The starting design is a nanobody that sits against the DNA topology modulation protein FlaR from Bacillales, with all three CDRs reaching a surface of strands, helix and flanking loops. Every structure here is computed, and each gain or loss in binding is a prediction rather than a measurement.

Target sequence: MGGTLNKIHIIGAVGSGKTTLARKLSNSLSLPLYELDNLVWERRKEGDIRRPPELRDAYLNEIIQLDRWIIEGAQHLWVNQSFQRADLMILLDVPYRQRVTQIMKRYVLQKAGMEKAHYTPSLQLLKKMFEWNNDYQNYERESILRMLEPYKNKLQIISSKKETKAFLDATVIPLK

Starting nanobody: EVQLVESGGGLVQAGGSLRLSCVASGITRNILFMAWYRQPPGNERDWVATILVTETRYADSVKGRFTVSRDNAKNTLYLQMNSLEPEDTATYYCWDVIREIWGQGTLVTVSS

This is the structural model for those sequences.
């Protein structure tokens, strides 16, 4: 039996590893995974189209009515209903330096494996990712923590890869 | 940074009861994933109980006698031990499963 962890909301900044964690939990707990970016954007071959807030919110409301789900994303301002319904909330609050390292590591690996003339656009995206990380660290992080305070009794903050592994082991693997 | 402090140990006669406390201090505000272990004299540390958010699990040797509970307002984990037996004599430790931090332990001695 899967116990009481049927509805999980994961919050984390770019470079935090939130999607990787969400996928591992989805596989391990057999819970459907819903990425907030897919609610905000309609994925199309010609380019993603941003959904109107009313439709985005309606899709979220349909998901949270289900008995089993994992929701993950960086957005926190329009998802309070998901917080209220979750059995467990996770904030992936990885230190700034670790997020920067992950962004740089990914960029270097992509560059080493690429031969296309798209390095200039990749550098612009890399700069934007650092800007988003700075905004999170300097402004959004504190706001998110304040917003999550009412949910502290079901909120687990995870701040490292070691803690992520310990969490995964505790939710999936037998104790001892 | 984060510290766990157990208390409530002592000497008790067989059949008696004790309540152990584990207070979490420092930066942690979440004790969602916590466990109790015990180390009998001269032996290895044994698992006693785990609390996972709202679900609790117990070792077979303590089921029905021990109860784990949590007071989130006080950041405190409790172990209520009833019907104590001499075999329950051990140093009891709380364990933060996520941070992988042990407390310093509290000694429980059950005399026959």
């Amino acid at each position: 039996m899967g116990g009481t962890l049927n509805k999980i909301h994961i919050i984390g900044a770019v470079g935090s590893g939130k999607t990787t964690l969400a996928r591992k939990l989805s596989n391990s707990l057999s819970l459907p995974l819903y990425e907030l970016d897919n609610l905000v954007w309609e994925r199309r071959k010609e380019g993603d189209i941003r959904r109107p807030p009313e439709l985005r919110d309606a899709y979220l409301n349909e998901i949270i009515q289900l008995d089993r789900w994992i929701i993950e994303g960086a957005q926190h301002l329009w998802v309070n209903q998901s917080f209220q319904r979750a059995d467990l909330m996770i904030l992936l609050d990885v230190p700034y330096r670790q997020r920067v390292t992950q962004i740089m590591k990914r960029y270097v690996l992509q560059k080493a494996g690429m031969e296309k003339a798209h390095y200039t656009p990749s550098l612009q995206l890399l700069k934007k990712m650092f800007e988003w990380n700075n905004d999170y660290q300097n402004y959004e992080r504190e706001s998110i923590l304040r917003m999550l305070e009412p949910y502290k009794n079901k909120l687990q903050i995870i701040s490292s890869k070691k803690e992520t592994k310990a969490f995964l082991d505790a939710t999936v693997i037998p104790l001892k | 940074e984060v510290q766990l402090v157990e208390s409530g140990g002592g000497l008790v006669q067989a059949g008696g009861s004790l309540r152990l406390s584990c207070v979490a201090s420092g930066i942690t505000r979440n004790i969602l994933f916590m466990a109790w272990y015990r180390q009998p004299p001269g032996n290895e540390r044994d698992w006693v109980a785990t609390i996972l958010v709202t679900e609790t699990r117990y070792a077979d040797s303590v089921k029905g006698r021990f109860t784990v509970s949590r007071d989130n307002a006080k950041n405190t984990l409790y172990l209520q031990m009833n019907s104590l037996e001499p075999e329950d004599t051990a140093t009891y430790y709380c364990w933060d499963v996520i941070r992988e931090i042990w407390g310093q332990g509290t000694l429980v001695t059950v005399s026959s």

Residues are numbered sequentially along each chain, not by an antibody scheme. In CDR1, L32 lies along the target's K154, L155 and Q156, while F33 rests against its L88, Q156, F167 and T171. I98 of CDR3 also meets Q156 and F167, and CDR2 reaches the target's N-terminal loop at T4 and L5. The binder's R29 and E100 form salt bridges with the target's E149 and K162, respectively.

The first variant combines F33H and I98Y, changing both binder residues that lean on the target's F167. Predicted affinity falls far below that of the start. No reliable pose emerges, so new contacts cannot be read. A more polar ring and a bulkier side chain may disturb the same hydrophobic patch, but their effects cannot be separated.

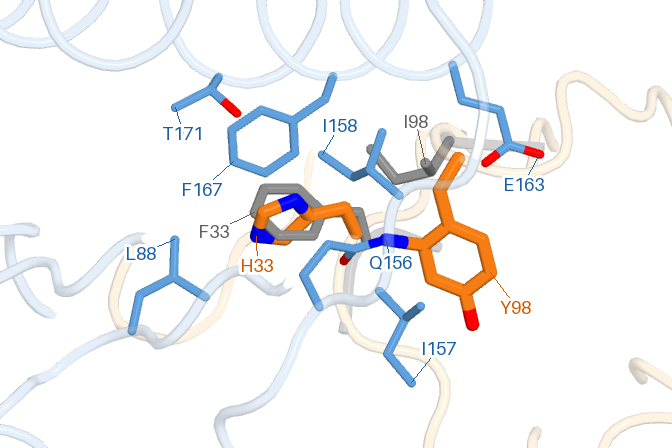
F33H and I98Y near the target's L88, Q156, E163 and F167, with old side chains gray, new ones orange and target residues blue. Throughout, dashed lines are the polar contacts of just the one model drawn; the text follows the consensus of the predictions, so the two can differ.

E100Q removes the charge from the CDR3 residue that pairs with the target's K162. Predicted affinity rises, and this becomes the best design so far. Q100 gives up the salt bridge but lies against both K162 and A166 on the target's helix, which suggests that fit matters more here than charge pairing.

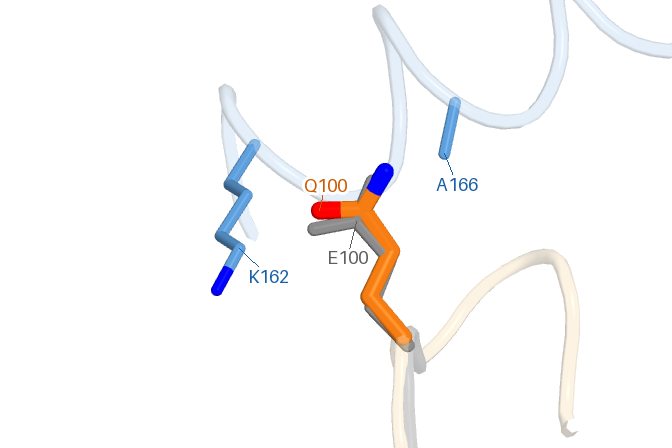
E100Q beside the target's K162 and A166.

With Q100 carried forward, R99G strips the side chain from a CDR3 residue that only grazes the target's E163. The variant is a much poorer predicted binder. G99 makes no lasting contact, but losing so slight a touch does not explain the drop. Glycine may loosen the loop that positions I98 and Q100.

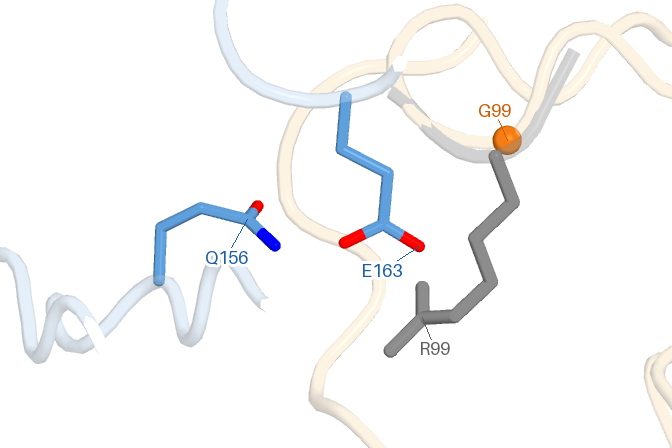
R99G with the target's Q156 and E163.

L32H and V97L come together, one at the CDR1 leucine lying along the target's K154 to Q156, the other at a CDR3 valine touching its L175. The pair scores far below the best design so far and cannot be placed on the target with confidence. Histidine may fit the strand poorly, or the larger leucine may crowd its surroundings.

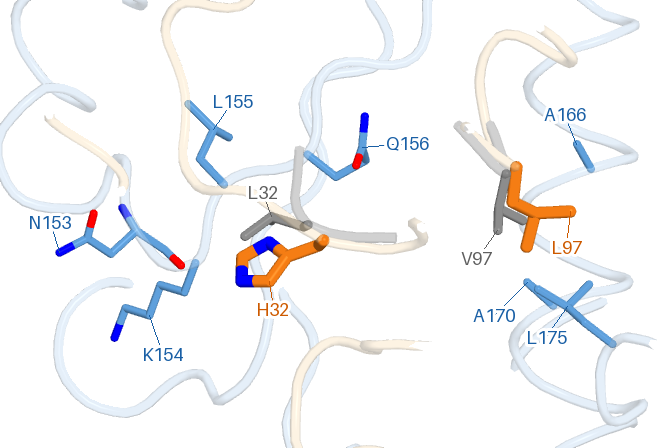
L32H and V97L laid onto the earlier design's pose, near the target's K154, Q156 and L175.

R99Y puts an aromatic ring in place of the arginine that brushes the target's E163. Predicted affinity is much lower, and the pose is uncertain. Since both glycine and a large ring do badly, arginine itself may support the loop's shape or supply a useful charge, though the contacts do not settle this.

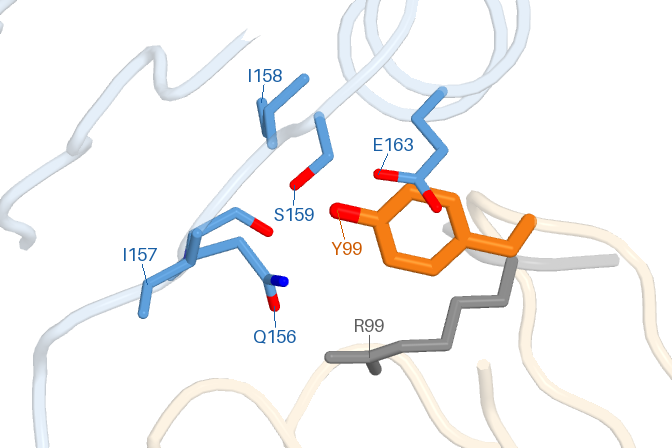
R99Y laid onto the earlier design's pose, near the target's Q156, S159 and E163.

I98P changes the CDR3 isoleucine that nestles against the target's Q156, E163 and F167. Predicted affinity falls steeply, leaving no dependable pose. Proline has less reach than isoleucine and restricts the backbone, so it probably costs both packing and loop shape.

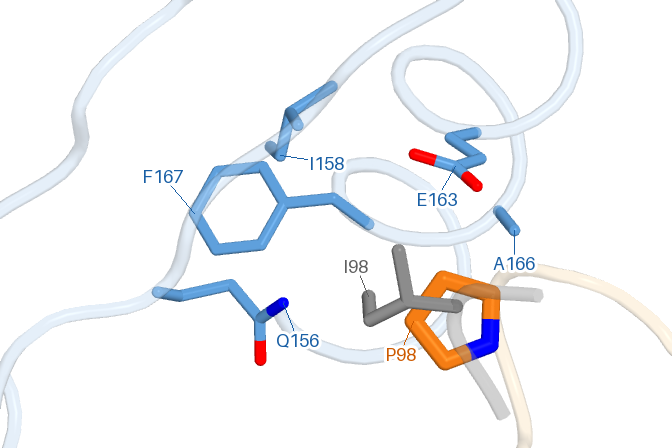
I98P laid onto the earlier design's pose, near the target's Q156, E163 and F167.

The next variant pairs L32M with F33L, at the CDR1 neighbours that cover the target's K154 to Q156 and its patch around L88 and F167. Predicted affinity is about the same, and neither change is kept. M32 has no consistent contact, and L33 retains only Q156 and F167. Elsewhere, the binder's I31 gains a backbone hydrogen bond to the target's K152 and contact with N153, and R29 meets the target's L145. These gains may offset the lost packing.

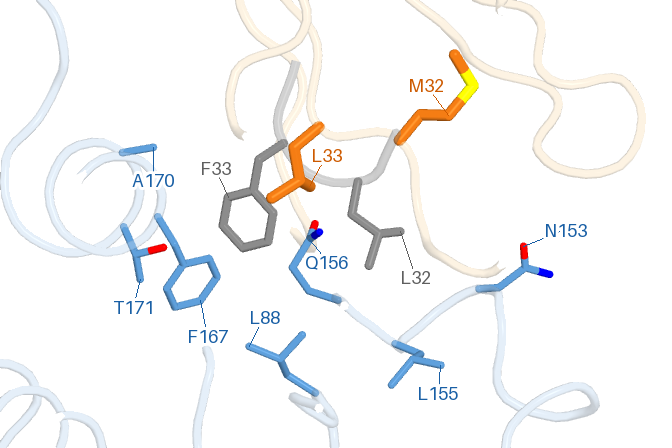
L32M and F33L with the target's L88, L155, Q156 and F167.

L32K places a positive charge where leucine lies along the target's K154, L155 and Q156. It scores far below the best design so far, with no trustworthy pose. A likely reason is the cost of partly burying a charge, especially next to the target's own K154.

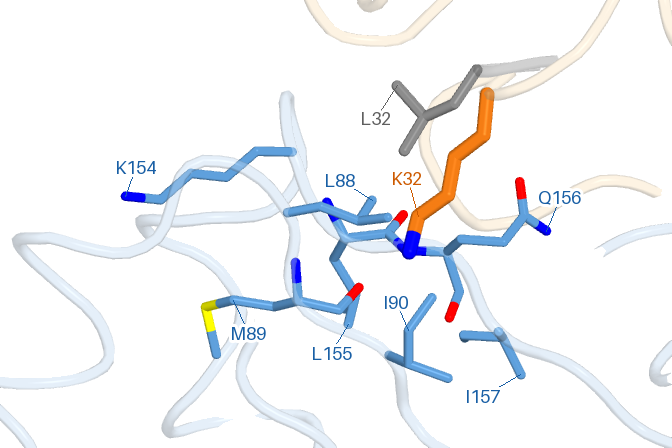
L32K laid onto the earlier design's pose, near the target's L88, K154, L155 and Q156.

T54D introduces an acid at a CDR2 threonine that, in the best design so far, only skims the target's T4. Predicted affinity is essentially unchanged, so threonine stays. D54 finds no regular partner, while the salt bridge from the binder's R29 to the target's E149 reappears. The side chain at 54 seems to contribute little.

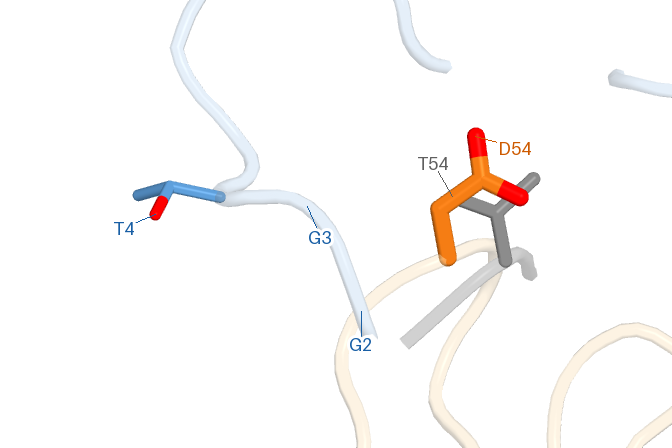
T54D beside the target's G2, G3 and T4.

L32Y sets a large aromatic residue where leucine meets the target's K154 to Q156. The result is a far poorer predicted binder whose placement is unresolved. Together with the lysine result, this suggests that the site has little tolerance for either bulk or positive charge.

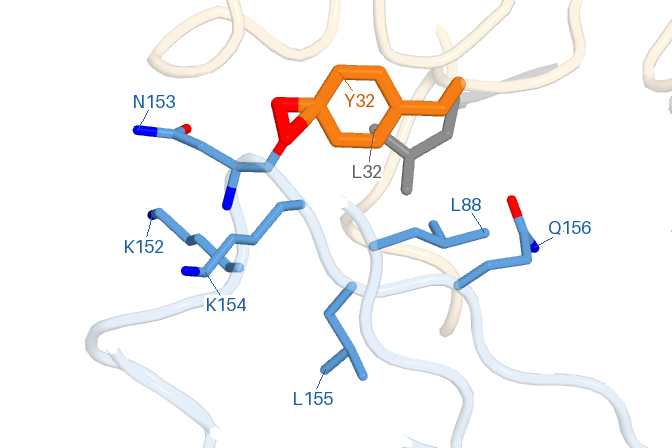
L32Y with the target's L88 and the stretch from K152 to Q156.

N30G removes a CDR1 side chain that now only lightly touches the target's L155 and Q156. Predicted affinity is lower. G30 grazes the target's K152 and L155, and although the binder's R29 and R57 gain contacts, F33 loses the target's L88. Added flexibility may leave CDR1 less well seated.

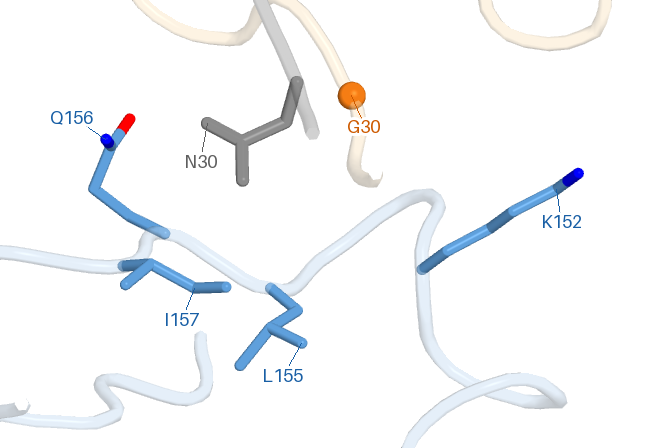
N30G near the target's K152, L155 and Q156.

F33T and V53L replace the ring that covers the target's L88, Q156, F167 and T171 and the CDR2 valine that touches its L5. Predicted affinity falls sharply. T33 keeps only Q156, through a hydrogen bond, and L53 turns to the target's L88 and K154. Framework residues W47 and N72 also lose packing. Loss of the ring is a plausible cause, but V53L may share the blame.

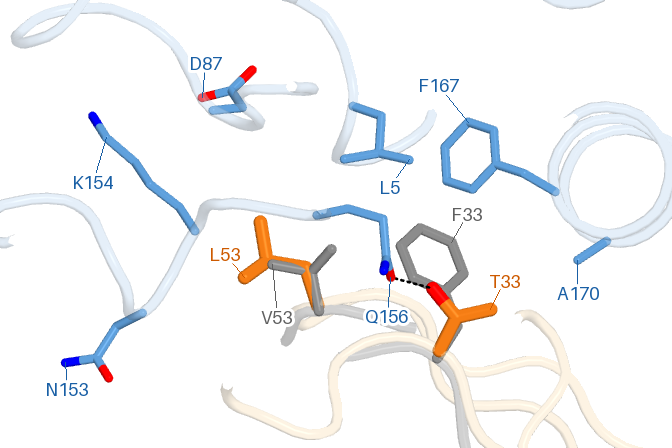
F33T and V53L with the target's L5, K154, Q156 and F167.

F33N, on its own, swaps that same ring against the target's L88 and F167 for a small amide. This variant scores below the best design so far. N33 hydrogen-bonds to Q156, and the pose shifts, bringing the binder's V53 onto L88 and T54 onto the target's L5. The polar bond apparently does not repay the loss of hydrophobic cover over F167.

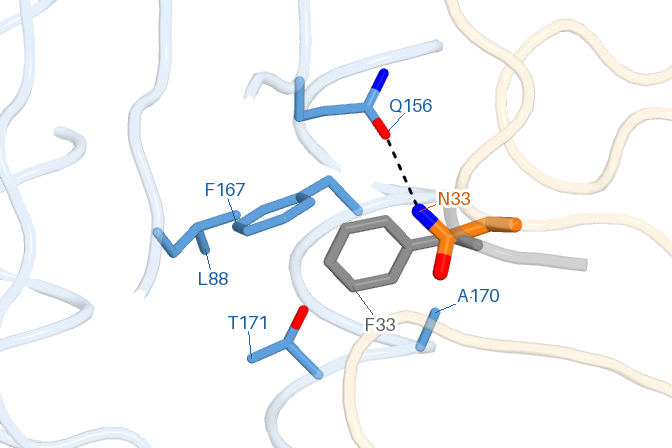
F33N among the target's L88, Q156, F167 and T171.

F33Y adds a hydroxyl to the ring on the target's L88 and F167, while E55V replaces a CDR2 glutamate that hardly reaches its G3 and T4. Predicted affinity is higher, and both changes join Q100 in the best design so far. In a shifted pose, Y33 rests on the target's F167 and A170, and V55 lies against G3, T4 and L5. The binder's L52 takes up contact with L88, while Q100 leaves the target's K162. Valine plausibly suits this uncharged stretch of loop better than glutamate, but this variant cannot divide the credit.

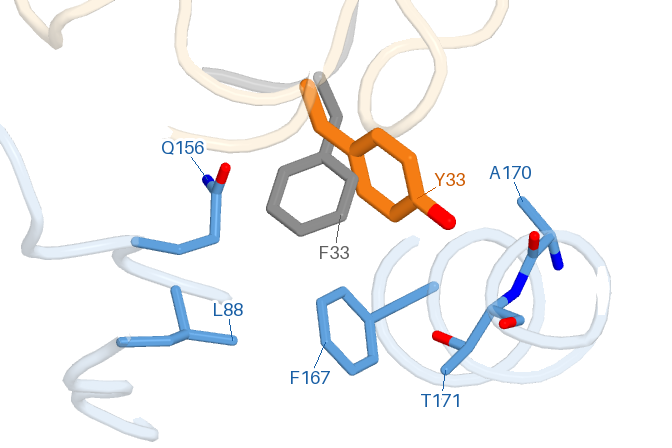
F33Y among the target's L88, Q156, F167, A170 and T171.

L32T and R57Q alter the leucine now spanning the target's N153 to Q156 and a CDR2 arginine resting on its L175. Predicted affinity holds about level, and the pair is not carried forward. T32 stays against Q156 and hydrogen-bonds to the backbone of L155. Q57 loses steady contact, but the binder's W47 picks up L175 and its R70 bonds to the N153 backbone. Threonine may make up for its smaller size by engaging the strand's backbone.

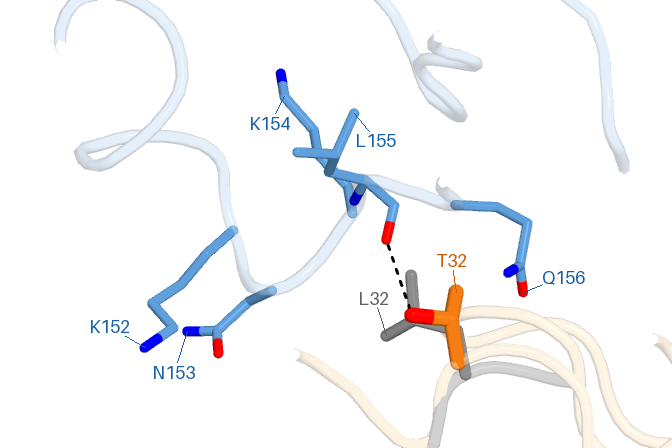
L32T beside the target's stretch from K152 to Q156.

L52F enlarges the CDR2 leucine that sits against the target's L88 and F167. It is a poorer predicted binder. F52 keeps both contacts and adds the target's L5, but the backbone hydrogen bond between the binder's T56 and the target's G2 is lost. The ring may push the N-terminal loop out of position, costing more than the extra packing returns.

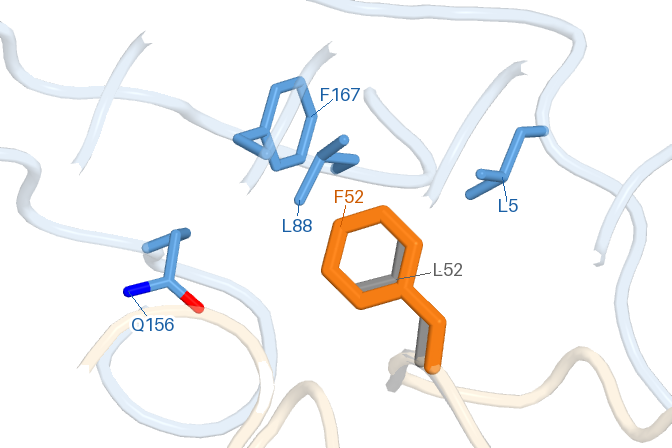
L52F with the target's L5, L88, Q156 and F167.

N30P replaces an asparagine that, in the current pose, hydrogen-bonds to the backbone of the target's K152. Predicted affinity rises, and the change is kept. P30 loses that bond and simply rests against K152. With glycine scoring below asparagine and proline above it, though in different backgrounds, the likely benefit is a stiffer CDR1.

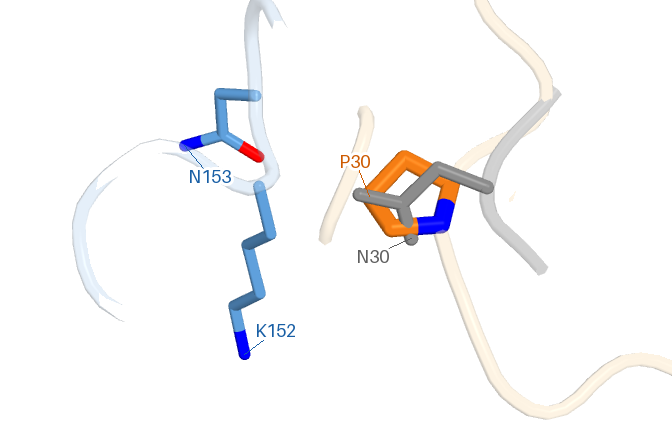
N30P beside the target's K152 and N153.

Y33F removes the hydroxyl from a tyrosine that lies on the target's F167 and A170 and hydrogen-bonds to T171 and to the backbone of A170 and T171. The variant scores below the best design so far. F33 returns to the target's L88, Q156 and F167 without those bonds, and the binder's L52 loses L5 and L88. Because this change stands alone, it shows that tyrosine is favored in this background, probably because the hydroxyl anchors the ring to the helix and leaves L88 to L52.

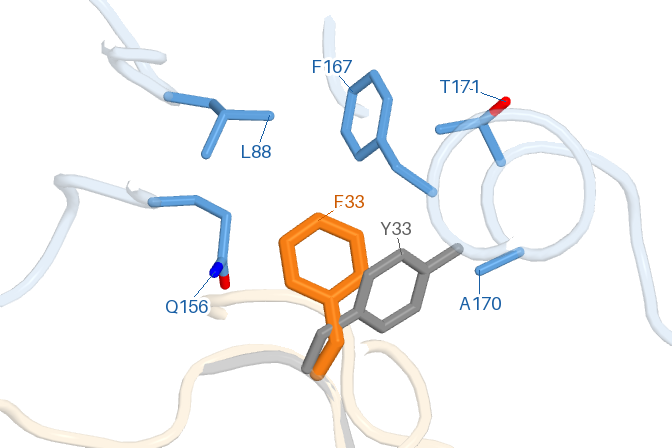
Y33F among the target's L88, Q156, F167, A170 and T171.

The best design overall carries N30P, F33Y, E55V and E100Q. Its predicted affinity is far higher than that of the start, and its interface is modelled with confidence.

Final nanobody: EVQLVESGGGLVQAGGSLRLSCVASGITRPILYMAWYRQPPGNERDWVATILVTVTRYADSVKGRFTVSRDNAKNTLYLQMNSLEPEDTATYYCWDVIRQIWGQGTLVTVSS

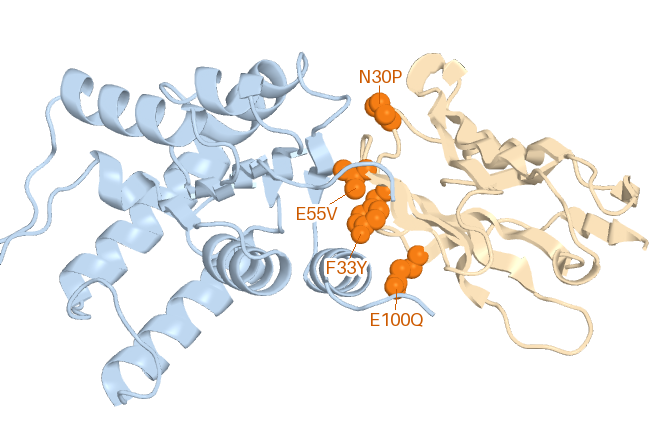
The whole final complex, with the target pale blue, the binder pale orange and the side chains that differ from the start as orange spheres.

On this target, the predictions favor a binder that surrounds FlaR's F167 with well-fitted hydrophobic side chains: tyrosine at 33, whose hydroxyl also bonds to the helix at A170 and T171, leucine at 52 and isoleucine at 98. Along the target's K154 to Q156, they favor a modest, uncharged residue at binder position 32. Leucine serves, and methionine and threonine appear tolerated, though each is seen only alongside another change. Around this core, they favor proline at 30, glutamine at 100 and arginine at 99, despite that arginine's scant contact. Valine at 55 fits against the target's N-terminal loop, although its own contribution is not isolated.

The changes to avoid in the binder are lysine or a large ring at 32, a small polar residue at 33, phenylalanine at 52, glycine at 30, proline at 98, and glycine or tyrosine at 99. An added contact is not enough to raise predicted affinity, and it is best weighed against what it displaces, such as the backbone bond between the binder's T56 and the target's G2.